The target was a NifB/NifX family molybdenum-iron cluster-binding protein from Psychrobacter.

Target sequence: MKIAITSQNKKHITAHAGKCRKFWLFDIVDNELVSKELIELPKEASIRASGQMPDELQGIDKFITSGMGDGMKRRLLSVNIDCEITEMVLVEDWLANHLN

Starting nanobody, numbered sequentially along the chain: QVQLVESGGGSVQAGGSLRLSCAASGVISRLDGMGWFRQAPGKQREFVAAIDFEEGGTYYADSVKGRFTITRDNAKNTMYLQMDSLKPEDTAVYYCNAYYVDRGHELIDYWGQGTQVTVSS

In silico complex, binder last:
């Protein structure tokens, strides 16, 4: 399962999903973290600006953020991406709570 | 490779104010941000505030929003935490943190030694 988490400061799950340019991309298999990558989009790029998932985020199953608009949520559902809005917590704490 | 020196801790009555400082030195040009964590007796270390260096974004734990303000003096490589309207539950050792993400996409943290903040009722 591939999960993208909005993280503009690289430490927390941040809000403003459509404008966010930085994401943690996790690959989880059998409740084990197989890989992690920080994705950084160019300053003028964003999901909102392109109107679709950037190439860097293709193939994700789940999208985690601490805030997004209704239009963004509907867009993700239309391409079968499960989305979750959570509290602004440390990405590492969120990951630890969802792995074992 | 990065040294962090905290100062400004102390004792204050509830409703009072303190300002913490954290000076960073060493290999600091690659840092992505700095922040504050705190640990009260018998509790886990918790996030307080952070500042992102690229765009200057600030982030706060809900428990301190509106009372604490994080700032940075780039010329002195020093981060400050202004703590107003202090409550007894703010009593803790406050740790300065600095971090970056390396080429392997690992989050690398540096920690100061901590400074005690005590808020009496």
């Amino acid at each position: 399962m591939k999960i993208a988490i909005t993280s503009q400061n690289k430490k927390h799950i941040t809000a403003h999903a459509g404008k966010c340019r930085k994401f943690w991309l996790f690959d989880i298999v059998d409740n084990e973290l197989v890989s992690k990558e920080l994705i950084e989009l160019p300053k003028e790029a964003s999901i909102r600006a392109s109107g679709q998932m950037p190439d860097e985020l293709q193939g994700i199953d789940k999208f985690i953020t601490s805030g997004m608009g209704d239009g963004m949520k509907r867009r993700l559902l239309s391409v079968n991406i499960d989305c979750e809005i959570t509290e602004m917590v440390l990405v590492e704490d969120w990951l630890a709570n969802h792995l074992n | 490779q990065v040294q962090l020196v905290e100062s400004g801790g102390g004792s204050v009555q509830a409703g009072g104010s303190l300002r913490l400082s954290c000076a960073a030195s060493g290999v600091i040009s690659r840092l992505d941000g700095m922040g504050w964590f705190r640990q009260a007796p018998g509790k886990q270390r918790e996030f307080v505030a952070a500042i992102d260096f690229e765009e200057g974004g600030t982030y706060y734990a809900d428990s301190v929003k509106g009372r604490f303000t994080i700032t940075r003096d780039n010329a002195k490589n020093t981060m400050y935490l202004q703590m107003d309207s202090l409550k007894p539950e703010d009593t803790a050792v406050y740790y300065c943190n600095a971090y970056y993400v390396d080429r392997g996409h690992e989050l690398i943290d540096y920690w100061g030694q901590g400074t005690q903040v005590t808020v009496s009722s």

Every structure and binding outcome here was a computed prediction, with no measurement behind it.

## Round 1: D52->G and Y59->T

We began in the binder's CDR2, where D52 grazed the target's Q8 and N9, and Y59 lay against its N9, T14 and M88. Think of D52->G with Y59->T as a large downgrade to predicted binding. No reliable pose emerged. Losing the broad tyrosine ring was a plausible cause, though the glycine may have contributed. The starting design remained our reference, the best so far.

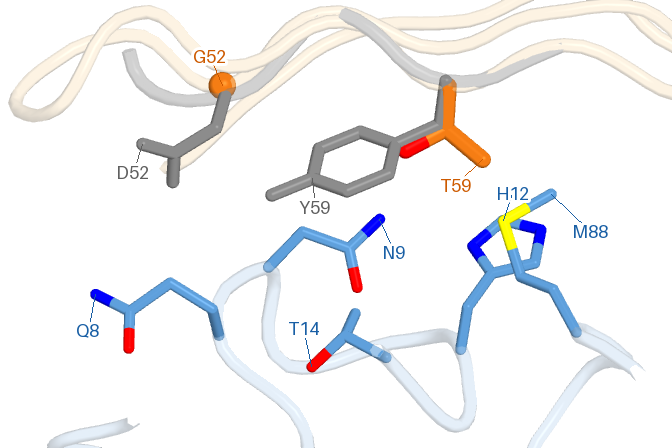
Y59->T and D52->G laid onto the earlier pose, with old side chains gray, new ones orange and target Q8, N9, H12, T14 and M88 blue. Each close-up shows one of several predicted models, with close polar atoms joined by dashes; the description keeps to bonds found in a majority of the models.

## Round 2: F53->L

F53, also in CDR2, had no consistent contact with the target. For the F53->L variant, the modelled interface bound better. Leucine made no lasting contact either, so the contacts did not explain the gain. This variant became the reference.

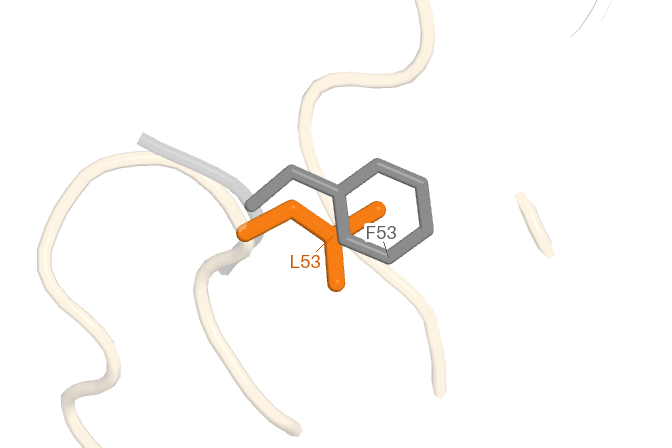
F53->L, with no target residue near enough to draw.

## Round 3: E55->S and N97->Y

In CDR2, E55 hydrogen-bonded to target Q8 and formed a salt bridge with R21. In CDR3, N97 hydrogen-bonded to target K11. E55->S with N97->Y was evaluated for predicted binding, and the call was strongly unfavorable. The complex could not be modelled with confidence. Lost polar contacts or crowding by tyrosine could have been responsible, and neither substitution was kept.

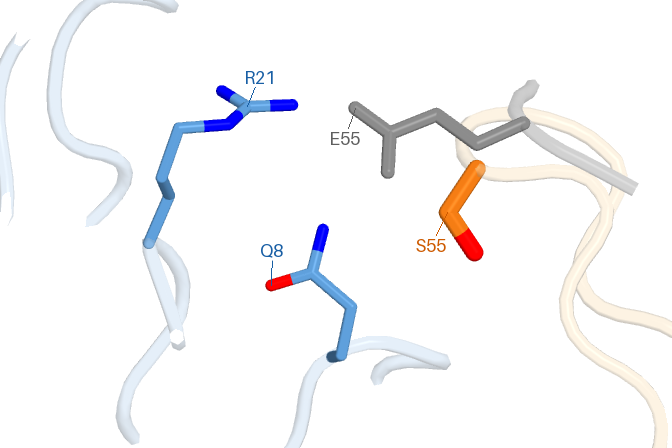
E55->S laid onto the earlier pose, beside target Q8 and R21.

## Round 4: H105->Y

H105 in CDR3 rested on target W24 and E37 and hydrogen-bonded to the backbone of L38. The H105->Y variant was compared with the reference, and its predicted binding was judged about equivalent. Tyrosine spread across W24, K36, E37 and L38, but the hydrogen bond disappeared, as did binder E54's salt bridge to target R21. Gains and losses may have cancelled. Histidine stayed.

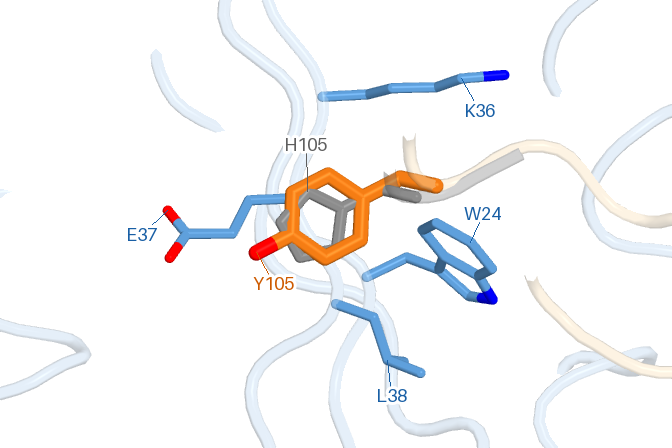
H105->Y against target W24, K36, E37 and L38.

## Round 5: E54->D

E54 in CDR2 formed salt bridges with target R21 and K22, while sitting near the like-charged E40. Modelling suggested that, upon E54->D, the binder roughly retained its affinity. The shorter acid kept both bridges and was no longer close to E40. Either carboxylate apparently suited this basic pair, and the reference kept glutamate.

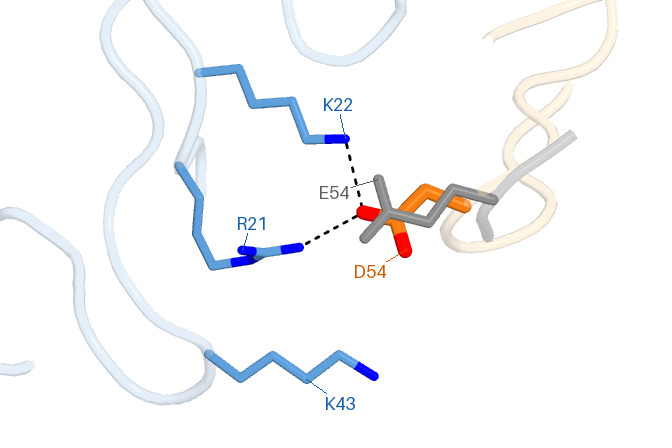
E54->D near target R21, K22 and K43.

## Round 6: E55->D and L107->I

Binder E55 reached target Q8 and R21, while L107 in CDR3 leaned on target K11. Think of E55->D with L107->I as an upgrade to predicted binding.

Aspartate kept the Q8 hydrogen bond but gave up the R21 bridge. Isoleucine touched W24 and E92 as well as K11. Elsewhere, binder F37 lost contact with K11, and binder E54 no longer sat near target E40. Broader packing by isoleucine or reduced repulsion might have helped, but neither substitution was tested alone. Both entered the reference.

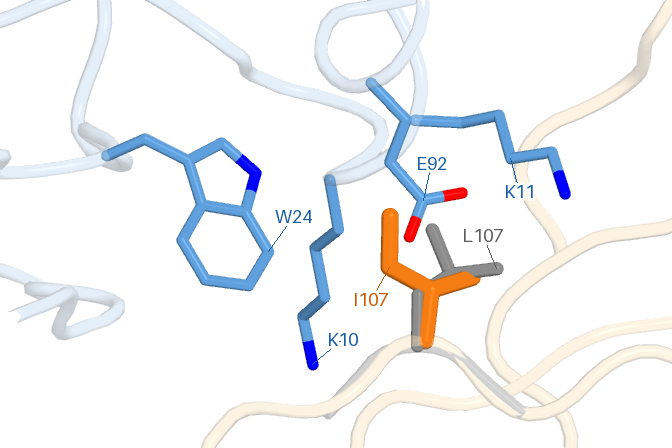
L107->I among target K10, K11, W24 and E92.

## Round 7: E106->T and D109->L

These CDR3 acids each paired with a target lysine: E106 with K36, and D109 with K11, close to the like-charged E92. For the variant with E106->T and D109->L, the interface was predicted to bind far worse. It yielded no trustworthy pose, plausibly because neither neutral replacement could form a salt bridge. Both acids stayed.

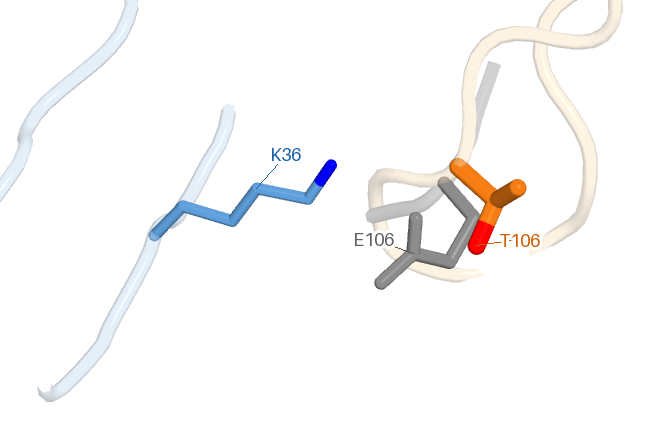
E106->T beside target K36.

## Round 8: D109->Q

Here only D109, the binder's partner for target K11, changed. D109->Q was evaluated for computed binding, and the call was strongly unfavorable. No dependable pose was found. Glutamine could still offer hydrogen bonds, but it was longer and uncharged, suggesting that pairing with K11 mattered more than any repulsion from E92. We kept aspartate.

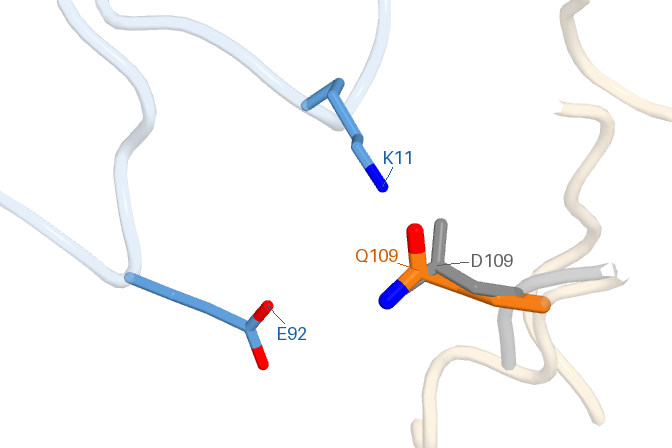
D109->Q laid onto the earlier pose, near target K11 and E92.

## Round 9: Y59->S

Binder Y59 covered target N9, T14 and M88. Against the reference, the Y59->S variant's predicted binding was judged far worse. Serine touched only M88. A hydroxyl without the ring evidently could not span this patch, which suggested that losing tyrosine could have sufficed to undo round 1. Y59 stayed.

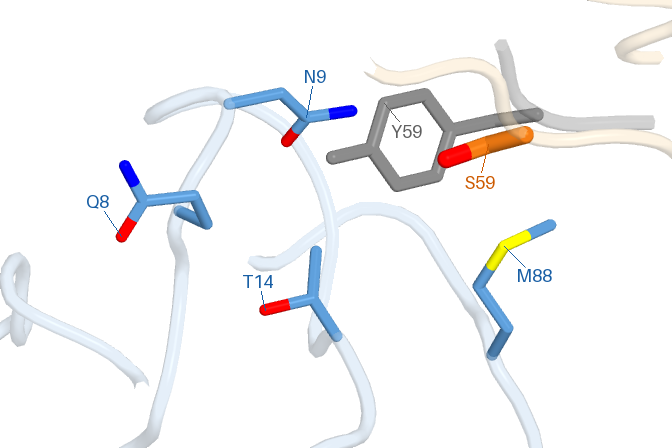
Y59->S beside target Q8, N9, T14 and M88.

## Round 10: H105->Y

This substitution returned on the updated reference, where H105 still contacted target W24, E37 and the L38 backbone. Modelling suggested that, upon H105->Y, the binder's affinity stayed about the same. Tyrosine again covered W24, K36, E37 and L38, now with a backbone hydrogen bond to K36. Either ring seemed to fit, and histidine remained.

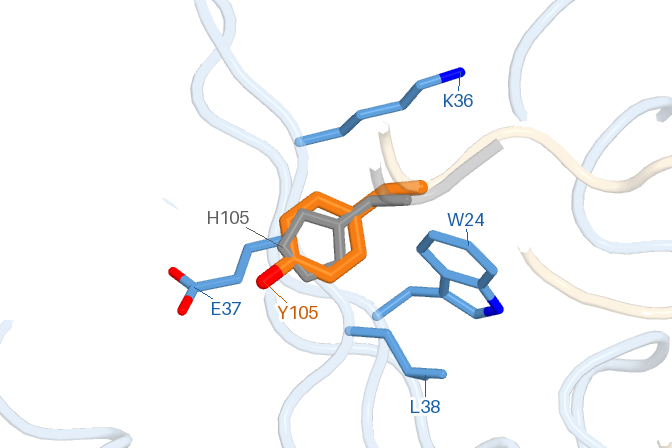
H105->Y alongside target W24, K36, E37 and L38.

## Round 11: V101->E

V101 in CDR3 nestled against target K10, W24 and L38. Think of V101->E as a downgrade to predicted binding. Glutamate kept W24 and L38, lost K10 and came near the negative E40, while binder I107 lost contact with target E92. A charge was probably a poor match for this largely hydrophobic spot, so valine stayed.

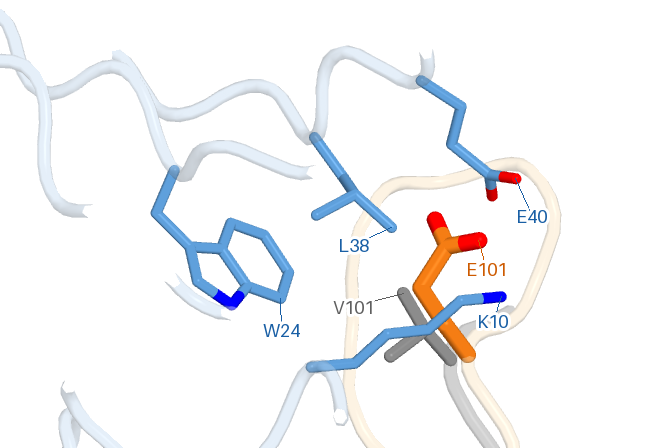
V101->E among target K10, W24, L38 and E40.

## Round 12: E106->K and I108->Y

In CDR3, E106 bridged to target K36, and I108 had no regular partner on the target. With E106->K and I108->Y, the modelled interface bound worse.

Lysine only brushed K36, and tyrosine found no stable contact. Binder H105 gained contacts with target K36 and L38, but binder I107 lost K11, and E54 was again near target E40. Reversing the charge opposite K36 was the likelier cause, although it was not isolated. Neither substitution was kept.

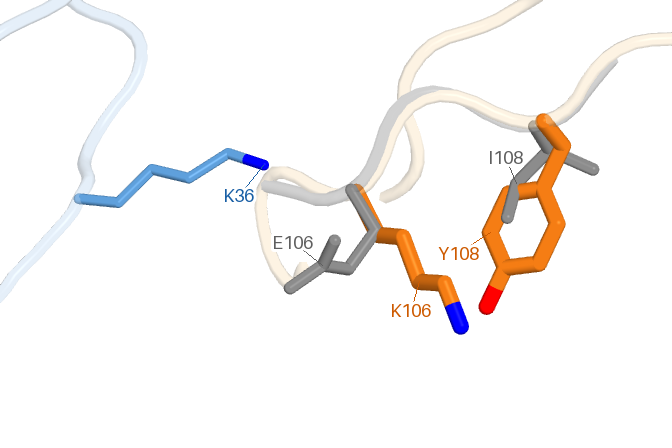
E106->K and I108->Y, with target K36.

## Round 13: D32->W and D109->T

D32 in CDR1 lay against target K10 and formed a salt bridge with it, while D109 paired with neighboring K11. D32->W with D109->T was evaluated for predicted binding, and the call was strongly unfavorable. The model gave no convincing pose. Both lysines probably lost their charge partners, but since replacing D109 alone had been so costly, this said little about D32. The reference stood.

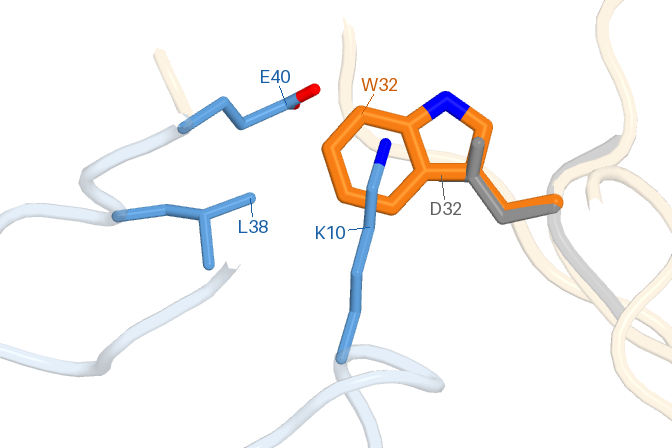
D32->W laid onto the earlier pose, near target K10, L38 and E40.

## Round 14: D55->N and Y59->R

In CDR2, D55 hydrogen-bonded to target Q8, and Y59 covered N9, T14 and M88. Compared with the reference, the variant with D55->N and Y59->R was judged far worse in predicted binding. Its placement on the target was uncertain. Flexible, charged arginine was likely a poor stand-in for the flat ring, while asparagine's share was unknown. Both were set aside.

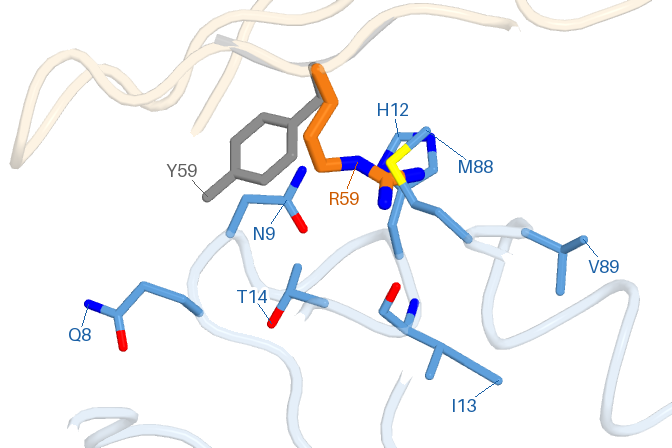
Y59->R laid onto the earlier pose, with target Q8, N9, H12, I13, T14, M88 and V89.

## Round 15: D52->Q and Y99->Q

Binder D52 now rested on target N9. Y99 in CDR3 hydrogen-bonded to the backbone of that same residue and lay against K11. Modelling suggested that, upon D52->Q and Y99->Q, the binder lost much of its affinity. No reliable complex emerged. Either substitution could have disturbed the fit around N9, and neither was carried forward.

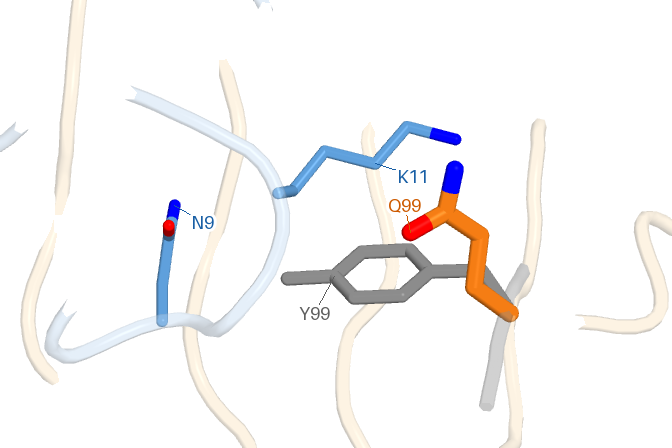
Y99->Q laid onto the earlier pose, beside target N9 and K11.

## Round 16: H105->N and I107->P

Binder H105 contacted target W24, E37 and the L38 backbone, and I107 sat among K11, W24 and E92. Think of H105->N with I107->P as a downgrade to predicted binding. Asparagine preserved histidine's contacts, whereas proline lost all of isoleucine's and merely skimmed K36. That pointed toward proline, which may also have constrained the loop, though it was not tested alone. The reference was unchanged.

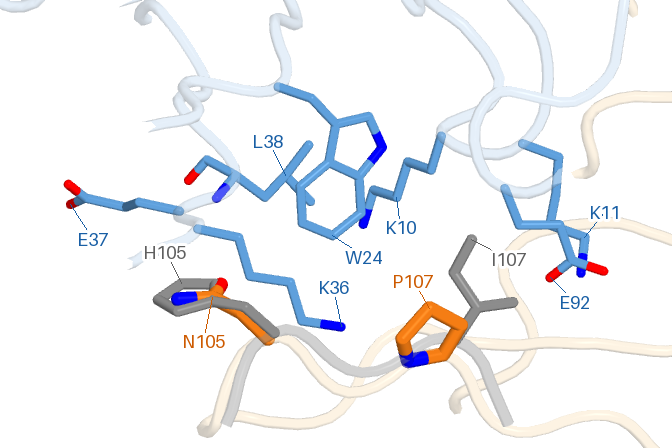
H105->N and I107->P among target K10, K11, W24, K36, E37, L38 and E92.

## Round 17: D32->I and Y99->I

Binder D32 paired with target K10, while Y99 engaged K11 and the N9 backbone. For the variant with D32->I and Y99->I, the interface was predicted to bind far worse. No credible pose was obtained. Isoleucine could supply neither the charge nor the side-chain hydrogen bond, and either loss might have been responsible. Both original residues stayed.

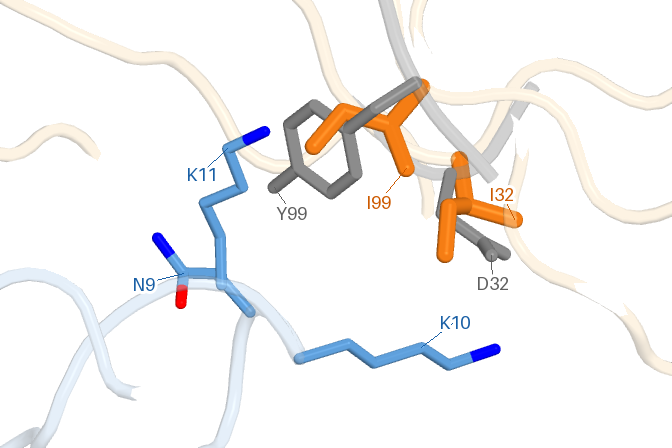
Y99->I and D32->I laid onto the earlier pose, near target N9, K10 and K11.

## Round 18: V101->R

Binder V101 sat against target K10, W24 and L38. V101->R was evaluated for computed binding, and the call was strongly unfavorable. The binder could not be placed with confidence. With glutamate also disfavored, this spot appeared to prefer a compact nonpolar residue to a long one of either charge. Valine remained.

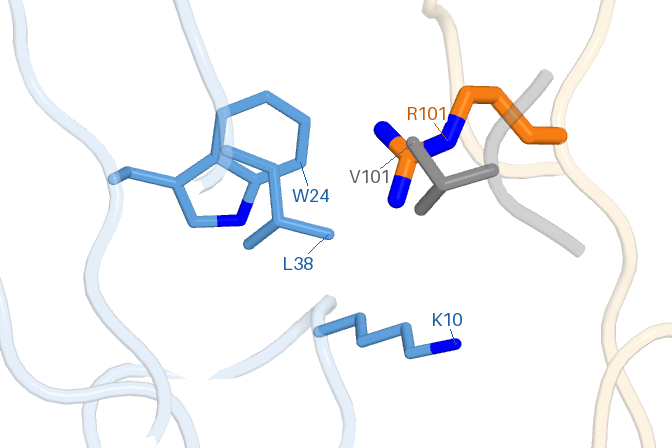
V101->R beside target K10, W24 and L38.

## What the predictions favored

The best design was the reference from round 6, carrying F53->L, E55->D and L107->I. It had a confidently modelled interface and far better predicted binding than the start.

Final sequence: QVQLVESGGGSVQAGGSLRLSCAASGVISRLDGMGWFRQAPGKQREFVAAIDLEDGGTYYADSVKGRFTITRDNAKNTMYLQMDSLKPEDTAVYYCNAYYVDRGHEIIDYWGQGTQVTVSS

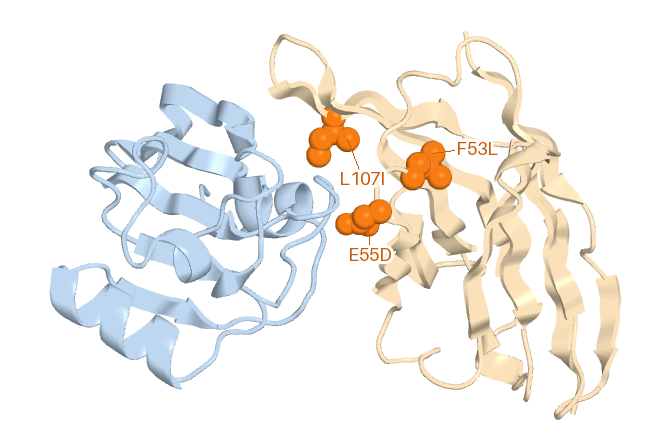
The whole final complex, with the target pale blue, the binder pale orange and side chains that differ from the start as orange spheres.

The predictions favored acids facing the target's basic residues. The clearest case was binder D109 opposite K11. Binder position 54 accepted either acid opposite R21 and K22, while support for D32 opposite K10 and E106 opposite K36 came only from paired substitutions.

For packing, they favored binder Y59 across target N9, T14 and M88, a small hydrophobic residue at 101 against W24 and L38, and histidine or tyrosine at 105. With less direct evidence, they supported Y99 at the N9 backbone, and I107 against W24 together with D55 at Q8. Leucine was preferred at 53 without an evident contact. The binder's framework residues F37 and F47 touched target L90, H12 and M88 between them, but were never varied.

The changes to avoid, by these predictions, were shrinking Y59, neutralizing D109, placing a charge at 101 and, more tentatively, putting lysine at 106 or proline at 107.